The target was phosphinothricin N-acetyltransferase from Actinomycetota.

Target sequence: MRLAVVDDAEAMRTIYNHEVENHTTTLDLVPRTLEAQQDWIAQRSGAFSAVVAQLDDDDQEHGREHGTVVGFASLSPYRERAAYSTTVENSVYVSRAHGGRGIGRAMMDHLIEVARDSGFHSMIARIEASGEASLALHRACGFELVGIERQVGRKHRRWLDMAVMQLML

Starting nanobody, numbered sequentially along the chain: QVQLQESGGGLVQAGGSLRLSCAASGTISDFPFLGWYRQAPGKERELVAGIFGLDNTKYADSVKSRFTISRDNAKNTVYLQMNSLKPEDTAVYYCAAMRSGSNGLGYWGQGTQVTVSS

Predicted complex (target, then binder):
């Protein structure tokens, strides 16, 4: 596991845009462009962390420099007002082909360490309420449910509830 | 909605100083993070200095004690005071403001060139 670099953008975008187009794990409705993903990574190059999970075994057959990116995770500002600056929002995406292998937990453990070392006071995750794997992952990391925002999203002609989970640092 | 415009770059001899300014068209106190990034030729854009909230500042190790980030909320302006400049500080410097949320994109200025001659 390592920090994301701009050259990871295509791999990260592929994972993310699959979720945009086919699932409710993100409330984004429009797939990211390569440039938008590159900018997203660049802004998380020191102020907030973005990390990738990489499998070395997949790389040995086809490449010499990097393995296959199978997931990514990030810390971002929680809300725009300065009074919220002590709280970060986290996210985790794992390629569906590689779920259930502890990849999400490894990335979350790293992000929690980064957030604590950076002096943040709490972490917030927003999880679409049918996302059982994500809810279980965050609970295993010590997050507690704050509440459910009922029907705050609309995607794929469905009303979506958003669970708000929090870890005090 | 927010536009960022950098100024104050230029050519300076090693050991010299420059002050970069970033004028914002919106209220900068509303952003959870404001920062200066730089990108040298062939390198990734990197954070140089940032302000979290009103007064929590962080600096890259390579510029610590030499650079100071500050803000003037009345003028909607963020500054980077660069002292004791070195040739390795040569880069395009960008002002940035981050939006909230995991999906949030931010705003970049167009960049200003800083060149430090030996």
């Amino acid at each position: 596991m390592r920090l994301a670099v701009v050259d990871d953008a295509e791999a990260m975008r592929t994972i993310y845009n699959h979720e945009v187009e086919n699932h409710t794990t993100t409330l984004d409705l429009v797939p990211r462009t390569l440039e938008a993903q590159q900018d997203w990574i660049a802004q998380r190059s020191g102020a907030f962390s973005a990390v990738v999970a990489q499998l070395d075994d997949d790389d040995q057959e086809h490449g010499r420099e990097h393995g296959t990116v199978v997931g990514f995770a990030s810390l971002s500002p929680y809300r725009e007002r300065a009074a919220y600056s002590t709280t970060v929002e986290n996210s985790v995406y794992v390629s569906r082909a590689h779920g259930g292998r502890g990849i999400g937990r490894a990335m979350m453990d790293h992000l929690i360490e980064v957030a604590r070392d950076s002096g943040f006071h709490s972490m917030i995750a927003r999880i679409e309420a049918s996302g059982e794997a994500s809810l279980a992952l965050h609970r295993a990391c010590g997050f507690e449910l704050v509440g459910i925002e009922r029907q705050v999203g609309r995607k794929h002609r469905r009303w979506l509830d958003m669970a708000v989970m929090q870890l005090m640092l | 909605q927010v536009q960022l415009q950098e100024s104050g770059g230029g050519l300076v001899q090693a050991g010299g100083s420059l002050r970069l300014s970033c004028a914002a068209s919106g209220t900068i106190s509303d952003f959870p993070f404001l920062g200066w990034y730089r990108q040298a030729p062939g390198k990734e854009r990197e954070l140089v200095a940032g302000i979290f909230g009103l007064d929590n500042t962080k600096y890259a190790d390579s510029v610590k004690s030499r650079f100071t980030i500050s803000r003037d909320n009345a003028k909607n302006t963020v500054y980077l005071q660069m002292n004791s400049l070195k040739p390795e500080d040569t880069a395009v410097y960008y002002c940035a403001a981050m939006r909230s949320g995991s999906n949030g994109l931010g705003y970049w200025g167009q960049g200003t060139q800083v060149t430090v001659s030996s």

Every structure and outcome here was a computational prediction, and none came from an assay.

## Mutant 1: G53S and S100A

After G53S and S100A, the binder showed a large predicted gain in affinity over the starting design. In CDR2, Ser53 settled against the target's Ala82, which glycine had only grazed. In CDR3, Ala100 kept serine's contacts with the target's Pro77, Arg79 and Glu80, so perhaps a hydroxyl was unnecessary there. The binder's Lys58 and Ala97 also gained hydrogen bonds, while its Phe52 and Met98 lost some packing. Neither mutation could claim the credit alone, and we carried both forward.

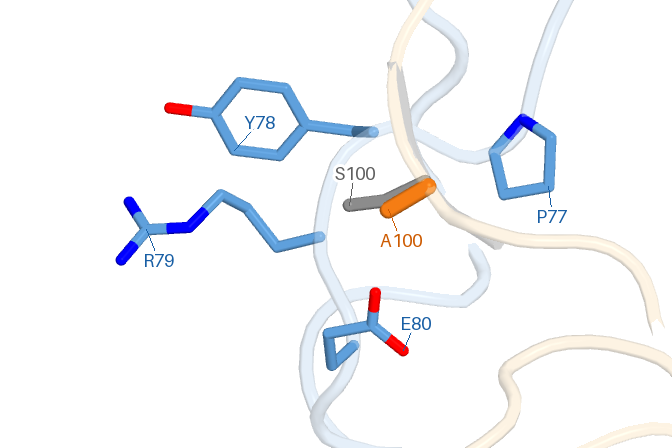
S100A beside Pro77, Tyr78, Arg79 and Glu80, with the old side chain gray, the new one orange and the target's residues blue. Only one of the repeated predictions is pictured each time, with dashes for its possible hydrogen bonds; only those that persist from model to model count as bonds in the text.

## Mutant 2: S53N and G101S

Honestly, the S53N and G101S mutant looked like a step backward in the predictions. Asn53 stayed against the target's Ala82 and added a hydrogen bond to the Glu80 backbone, while Ser101 preserved glycine's backbone bond to Pro77. But the binder's Lys58, Ala97 and Met98 each lost a contact, although Met98 also regained one. Those shifts may have outweighed the new bond. We kept mutant 1.

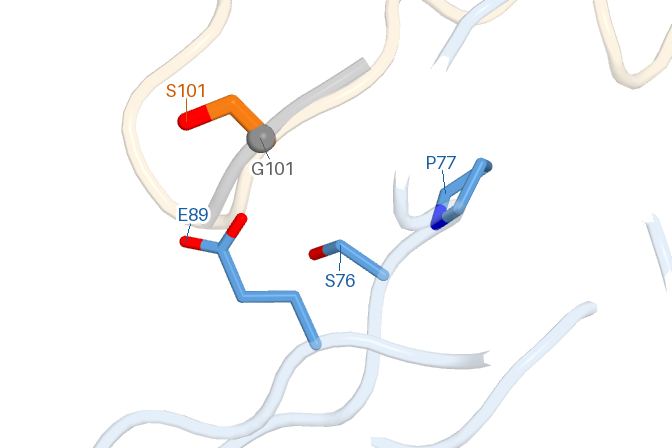
G101S with the target's Ser76, Pro77 and Glu89.

## Mutant 3: G106A

In our computational screen, G106A was predicted to weaken binding sharply. Gly106, late in CDR3, had only brushed the target's Gln43, yet adding a methyl group left no reliable model of the complex. The loop may need glycine's backbone freedom here, or there may be no room for a side chain. We dropped the mutation.

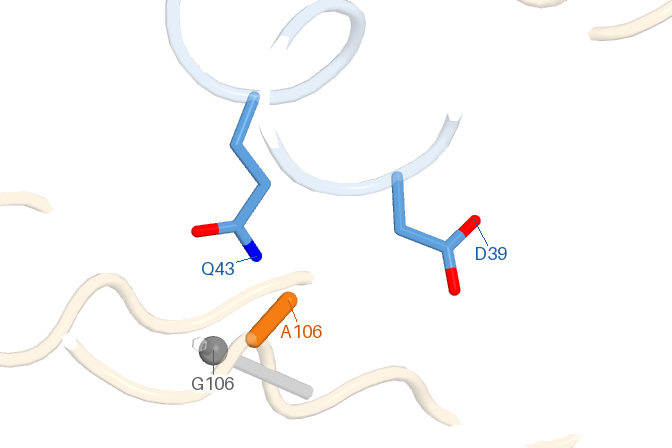
G106A near the target's Asp39 and Gln43.

## Mutant 4: A97L and G104Q

Against the running best, A97L and G104Q were predicted to leave binding about unchanged. Both sat in CDR3. Leu97 lost alanine's backbone hydrogen bond to the target's Gln43, and Gln104, like the glycine before it, hardly reached Trp40 and Arg44. The extra bulk seemed tolerated but found nothing to grip, so mutant 1 stayed.

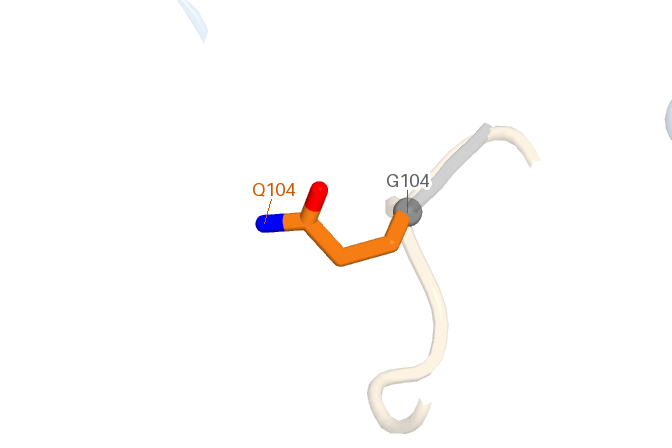
G104Q, with no target residue close enough to be drawn.

## Mutant 5: K58A and L105P

With K58A and L105P in place, the binder was predicted to underperform the running best by a wide margin. Lys58 in CDR2 had bonded to the target's Gly46 backbone and rested on Ala47, while Leu105 in CDR3 had covered Ala36 and Trp40. The mutant had no dependable placement. Alanine lacks lysine's reach and proline restricts the backbone, so either could have been responsible. We kept neither.

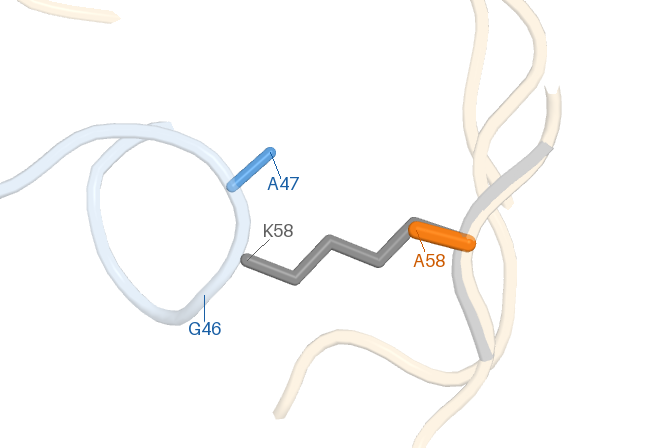
K58A, laid onto the earlier design's pose, with the target's Gly46 and Ala47.

## Mutant 6: G106L

The G106L variant lost a great deal of predicted affinity. Leucine replaced the glycine lying lightly against the target's Gln43, and the complex could no longer be modelled with confidence. Since even alanine had failed, the trouble was probably having a side chain at all. Mutant 1 stood.

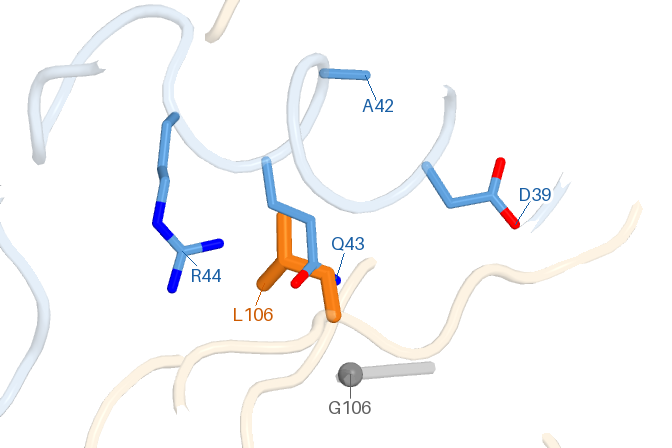
G106L, laid onto the earlier design's pose, among the target's Asp39, Ala42, Gln43 and Arg44.

## Mutant 7: P32F and G106E

After P32F and G106E, the binder showed a steep predicted loss in affinity relative to the running best. Pro32 in CDR1 had lain against the target's Pro77 and Glu80, and Gly106 beside Gln43, but no convincing complex emerged for the mutant. Losing Gly106 had already been enough to do that, so we learned little about phenylalanine at 32 and moved on without either.

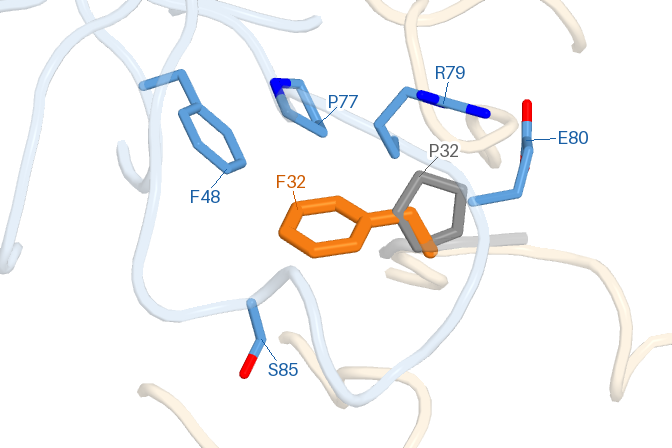
P32F, laid onto the earlier design's pose, with the target's Phe48, Pro77, Arg79, Glu80 and Ser85.

## Mutant 8: S102M and L105T

The S102M and L105T mutant looked like a long step backward computationally. Ser102 in CDR3 had hydrogen-bonded to the target's Glu89 through both side chain and backbone, and to Trp40 through its backbone. Methionine cannot replace that hydroxyl, and threonine offers less nonpolar surface than Leu105 had laid over the target's Ala36 and Trp40. Either might explain why the binder found no settled position. We discarded both.

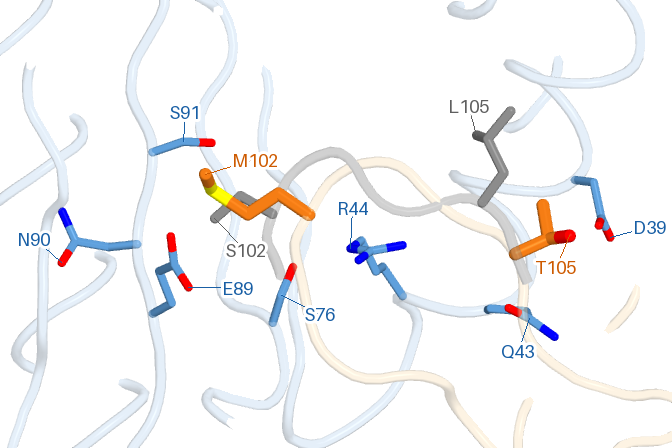
S102M and L105T, with target residues including Asp39, Gln43, Arg44, Ser76 and Glu89.

## Mutant 9: A96L

Our screen predicted that A96L would strengthen binding. At the base of CDR3, alanine had scarcely reached the target's Gln43, whereas leucine lay against it. Further along the loop, the binder's Gly101 and Gly104 gained backbone bonds to the target's Arg44, and Asn103 gained a bond to Arg32, although the binder's Tyr37, Ala97 and Asn103 each gave up a contact. Leucine plausibly filled spare room and helped seat the loop. This became the running best.

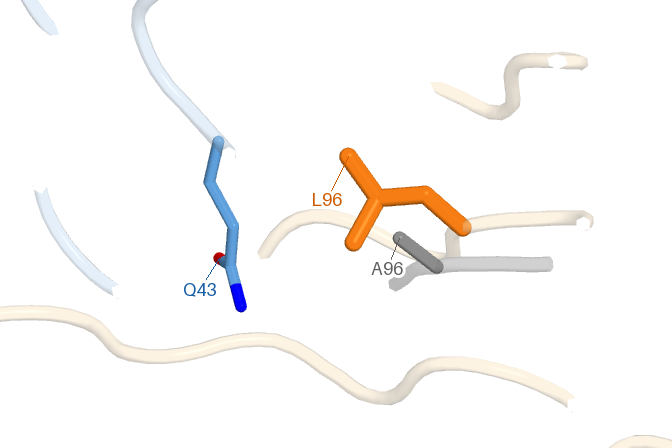
A96L beside the target's Gln43.

## Mutant 10: L54V and G106N

Against the running best, L54V and G106N were predicted to make a far poorer binder. Leu54 in CDR2 had only skimmed the target's Ala82 and Ser85, while the Gly106 backbone now bonded to Gln43. The mutant could not be placed reliably. Given the earlier results at 106, asparagine was the likelier cause. We stayed with mutant 9.

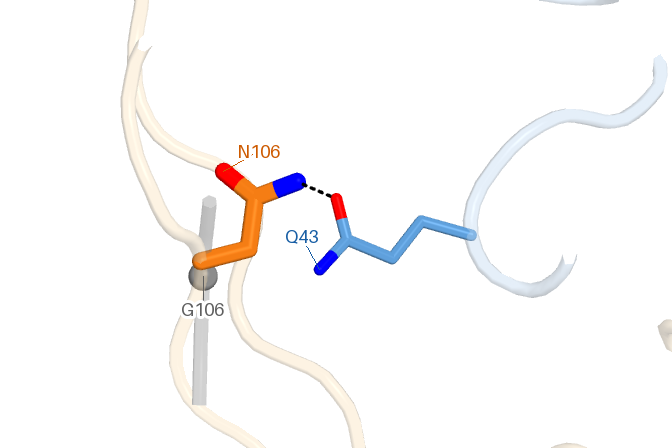
G106N beside the target's Gln43.

## Mutant 11: L96P and R99Y

With L96P and R99Y in place, the modelled binder fell far short of the running best. Proline removed the leucine lying against the target's Gln43, and tyrosine removed a positive charge from CDR3 near Glu80, although Arg99 had been making only faint contact. No trustworthy complex resulted. Proline, lacking a backbone NH, may have disturbed the strand leading into the loop, but the pair left that unresolved. Neither was kept.

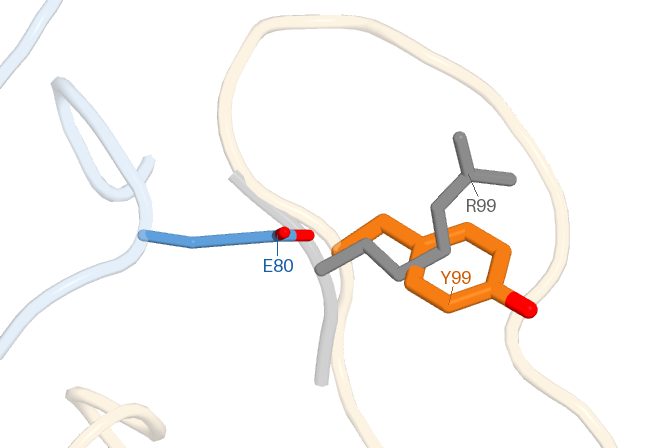
R99Y beside the target's Glu80.

## Mutant 12: G101L and N103Y

The G101L and N103Y variant lost much of its predicted affinity. The Gly101 backbone had bonded to the target's Arg44 and Pro77, and Asn103 to Tyr16 and Arg32. With large side chains at both positions, the binding arrangement became uncertain. This stretch of CDR3 probably needed compact residues to get close enough for those bonds. Mutant 9 remained.

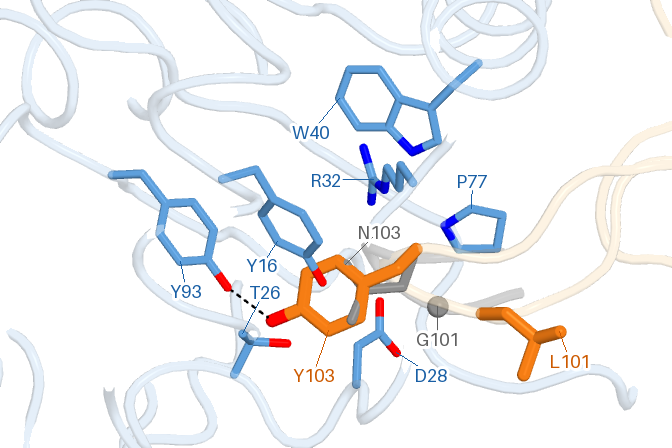
G101L and N103Y, with target residues including Tyr16, Asp28, Arg32, Trp40 and Pro77.

## Mutant 13: L54Y and L105W

After L54Y and L105W, the binder showed a large predicted loss in affinity. Yet Tyr54 made firmer contact with the target's Ala82, and Trp105 kept leucine's contacts with Ala36, Asp39 and Trp40 while reaching Arg32 and bonding to the Ala36 backbone. The cost may have been next door, where the binder's Ser102 and Gly104 lost backbone bonds to the target's Glu89 and Arg44. Extra contact did not guarantee a better fit, and we dropped both.

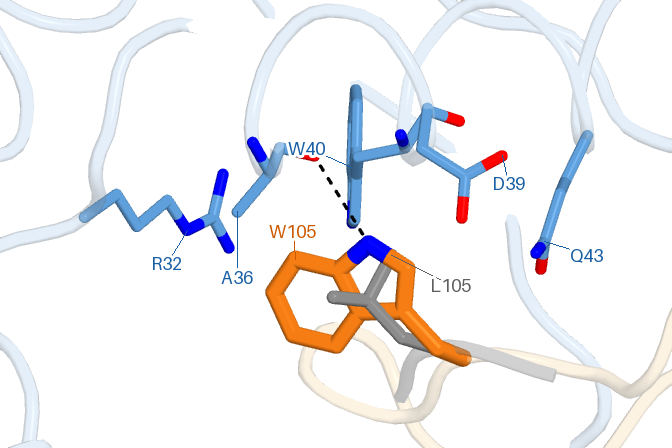
L105W with the target's Arg32, Ala36, Asp39, Trp40 and Gln43.

## Mutant 14: D30Y and A100L

Honestly, the D30Y and A100L mutant looked like a major setback in the predictions. Asp30 in CDR1 had hardly met the target's Glu80, but Ala100 had nestled against Pro77, Arg79 and Glu80, with a backbone bond to the last. The mutant gave no credible complex. Crowding by leucine at that snug site was a reasonable suspicion, though we had not isolated it. We kept mutant 9.

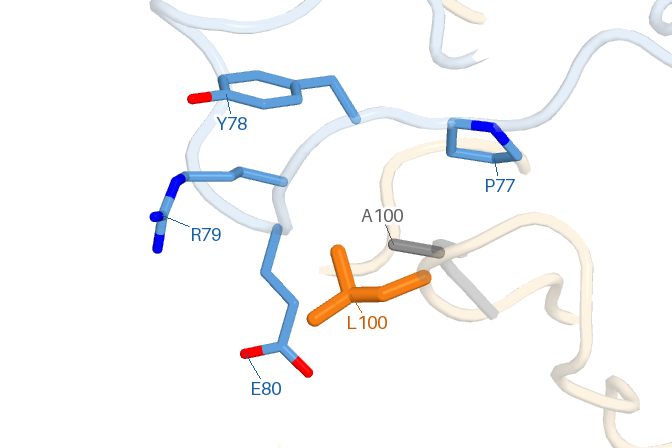
A100L with the target's Pro77, Tyr78, Arg79 and Glu80.

## Mutant 15: S53G and N56R

In our computational screen, S53G and N56R were predicted to strengthen binding. Restoring glycine at 53 loosened the contact with the target's Ala82. Nearby in CDR2, Asn56 had had no steady partner, whereas the longer arginine bonded to the backbone of the target's Ser118. The binder's Asp30 also regained a backbone bond to the target's Arg81, and Phe52 again met Phe120. Arginine's reach was an appealing explanation, but the mutations came together. This became the running best.

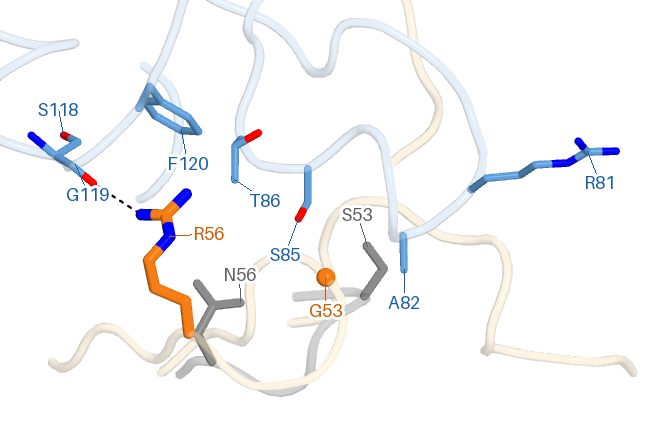
S53G and N56R, with target residues including Ala82, Ser85, Ser118 and Phe120.

## Mutant 16: D30Y and R99K

Against the running best, D30Y and R99K were predicted to leave affinity much the same. Tyr30 kept the backbone bond to the target's Arg81 and added packing against it, while Lys99 lost arginine's salt bridge to Glu80. Those effects may have cancelled, or both may have been small. Tolerance of Tyr30 here also pointed toward Leu100 as the problem in mutant 14. We kept mutant 15.

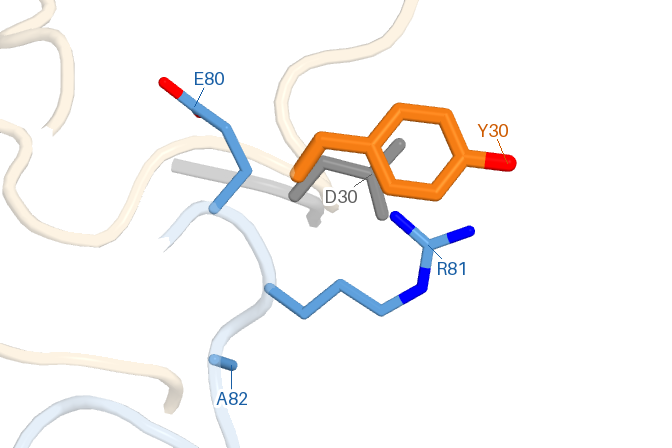
D30Y with the target's Glu80, Arg81 and Ala82.

## Mutant 17: L54N

With L54N in place, the binder appeared to match the running best in predicted affinity. Leucine had rested on the target's Ala82, while asparagine leaned on Ser85 and bonded to it through the backbone. The binder's Lys58 also picked up contact with the target's Ala47. This looked like an even trade, suggesting that position 54 did not require a hydrophobic residue. Leucine stayed.

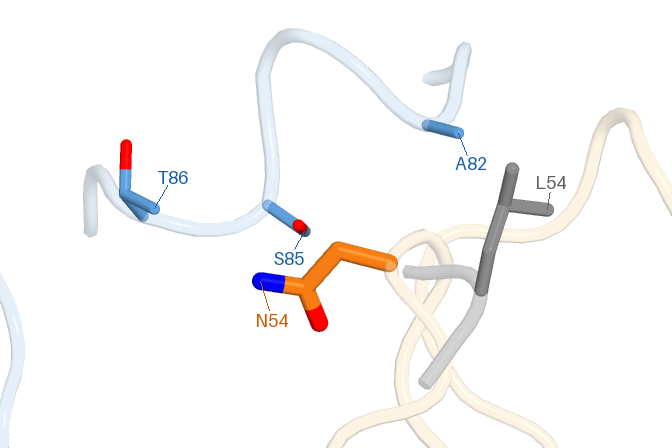
L54N with the target's Ala82, Ser85 and Thr86.

## Mutant 18: F31L and P32Y

The F31L and P32Y variant roughly kept its predicted affinity. Position 31 stayed marginal. Where proline had met only the target's Pro77, Tyr32 also reached Phe48, Tyr84, Ser85, Thr87 and Phe120, with hydrogen bonds to the Glu80 and Thr87 backbones. Other contacts shifted, and the binder's Leu54 and Ala100 lost packing against the target's Ala82 and Pro77, respectively. The contacts did not clearly explain why so much new surface brought no gain. We kept neither mutation.

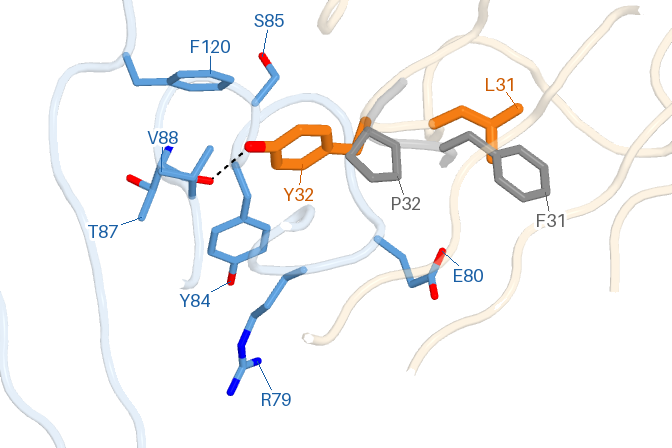
F31L and P32Y, with target residues including Glu80, Tyr84, Ser85, Thr87 and Phe120.

## What the predictions favored

The overall best was mutant 15, predicted to bind far better than the starting design. It carried N56R, A96L and S100A, with position 53 back to glycine.

Final sequence: QVQLQESGGGLVQAGGSLRLSCAASGTISDFPFLGWYRQAPGKERELVAGIFGLDRTKYADSVKSRFTISRDNAKNTVYLQMNSLKPEDTAVYYCLAMRAGSNGLGYWGQGTQVTVSS

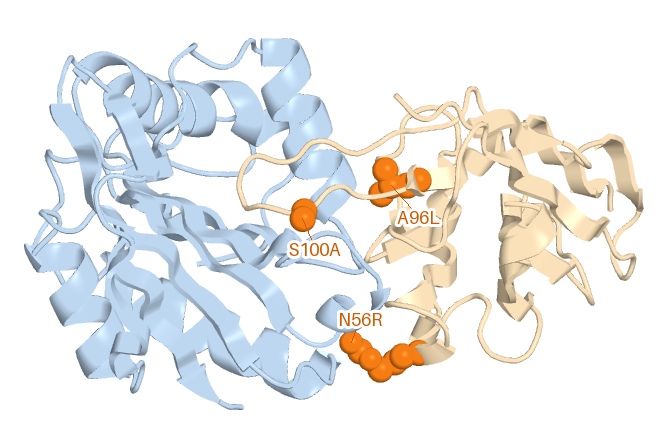
The final complex, with the target pale blue, the binder pale orange and the side chains that differ from the start as orange spheres.

Above all, the predictions favored a closely fitted CDR3. That meant leucine at 96 against the target's Gln43, and small residues at 100 and 101 along its Pro77 to Glu80 stretch. It meant compact hydrogen-bonding side chains at 102, facing the target's Glu89, and at 103, facing Tyr16, Asp28 and Arg32. Leucine at 105 covered the target's Asp39 and Trp40, and glycine at 106 bonded to Gln43. Of these preferences, only those at 96 and 106 rested on single mutations.

Around that loop, the favored design reached the target's backbone at Ser118 and Gly46 with the long, basic Arg56 and Lys58. The binder's Phe33 and Phe52, never varied, covered the target's Ala47 and Phe48. Positions 30 to 32, 54, 97 and 104 accepted some changes without predicted benefit.

The clearest thing to avoid was replacing Gly106. The predictions also argued, through paired mutations, against bulk at 100 to 103, proline at 96 and replacing Leu105. They favored preserving CDR3's hydrogen bonds to the target over simply adding contact area.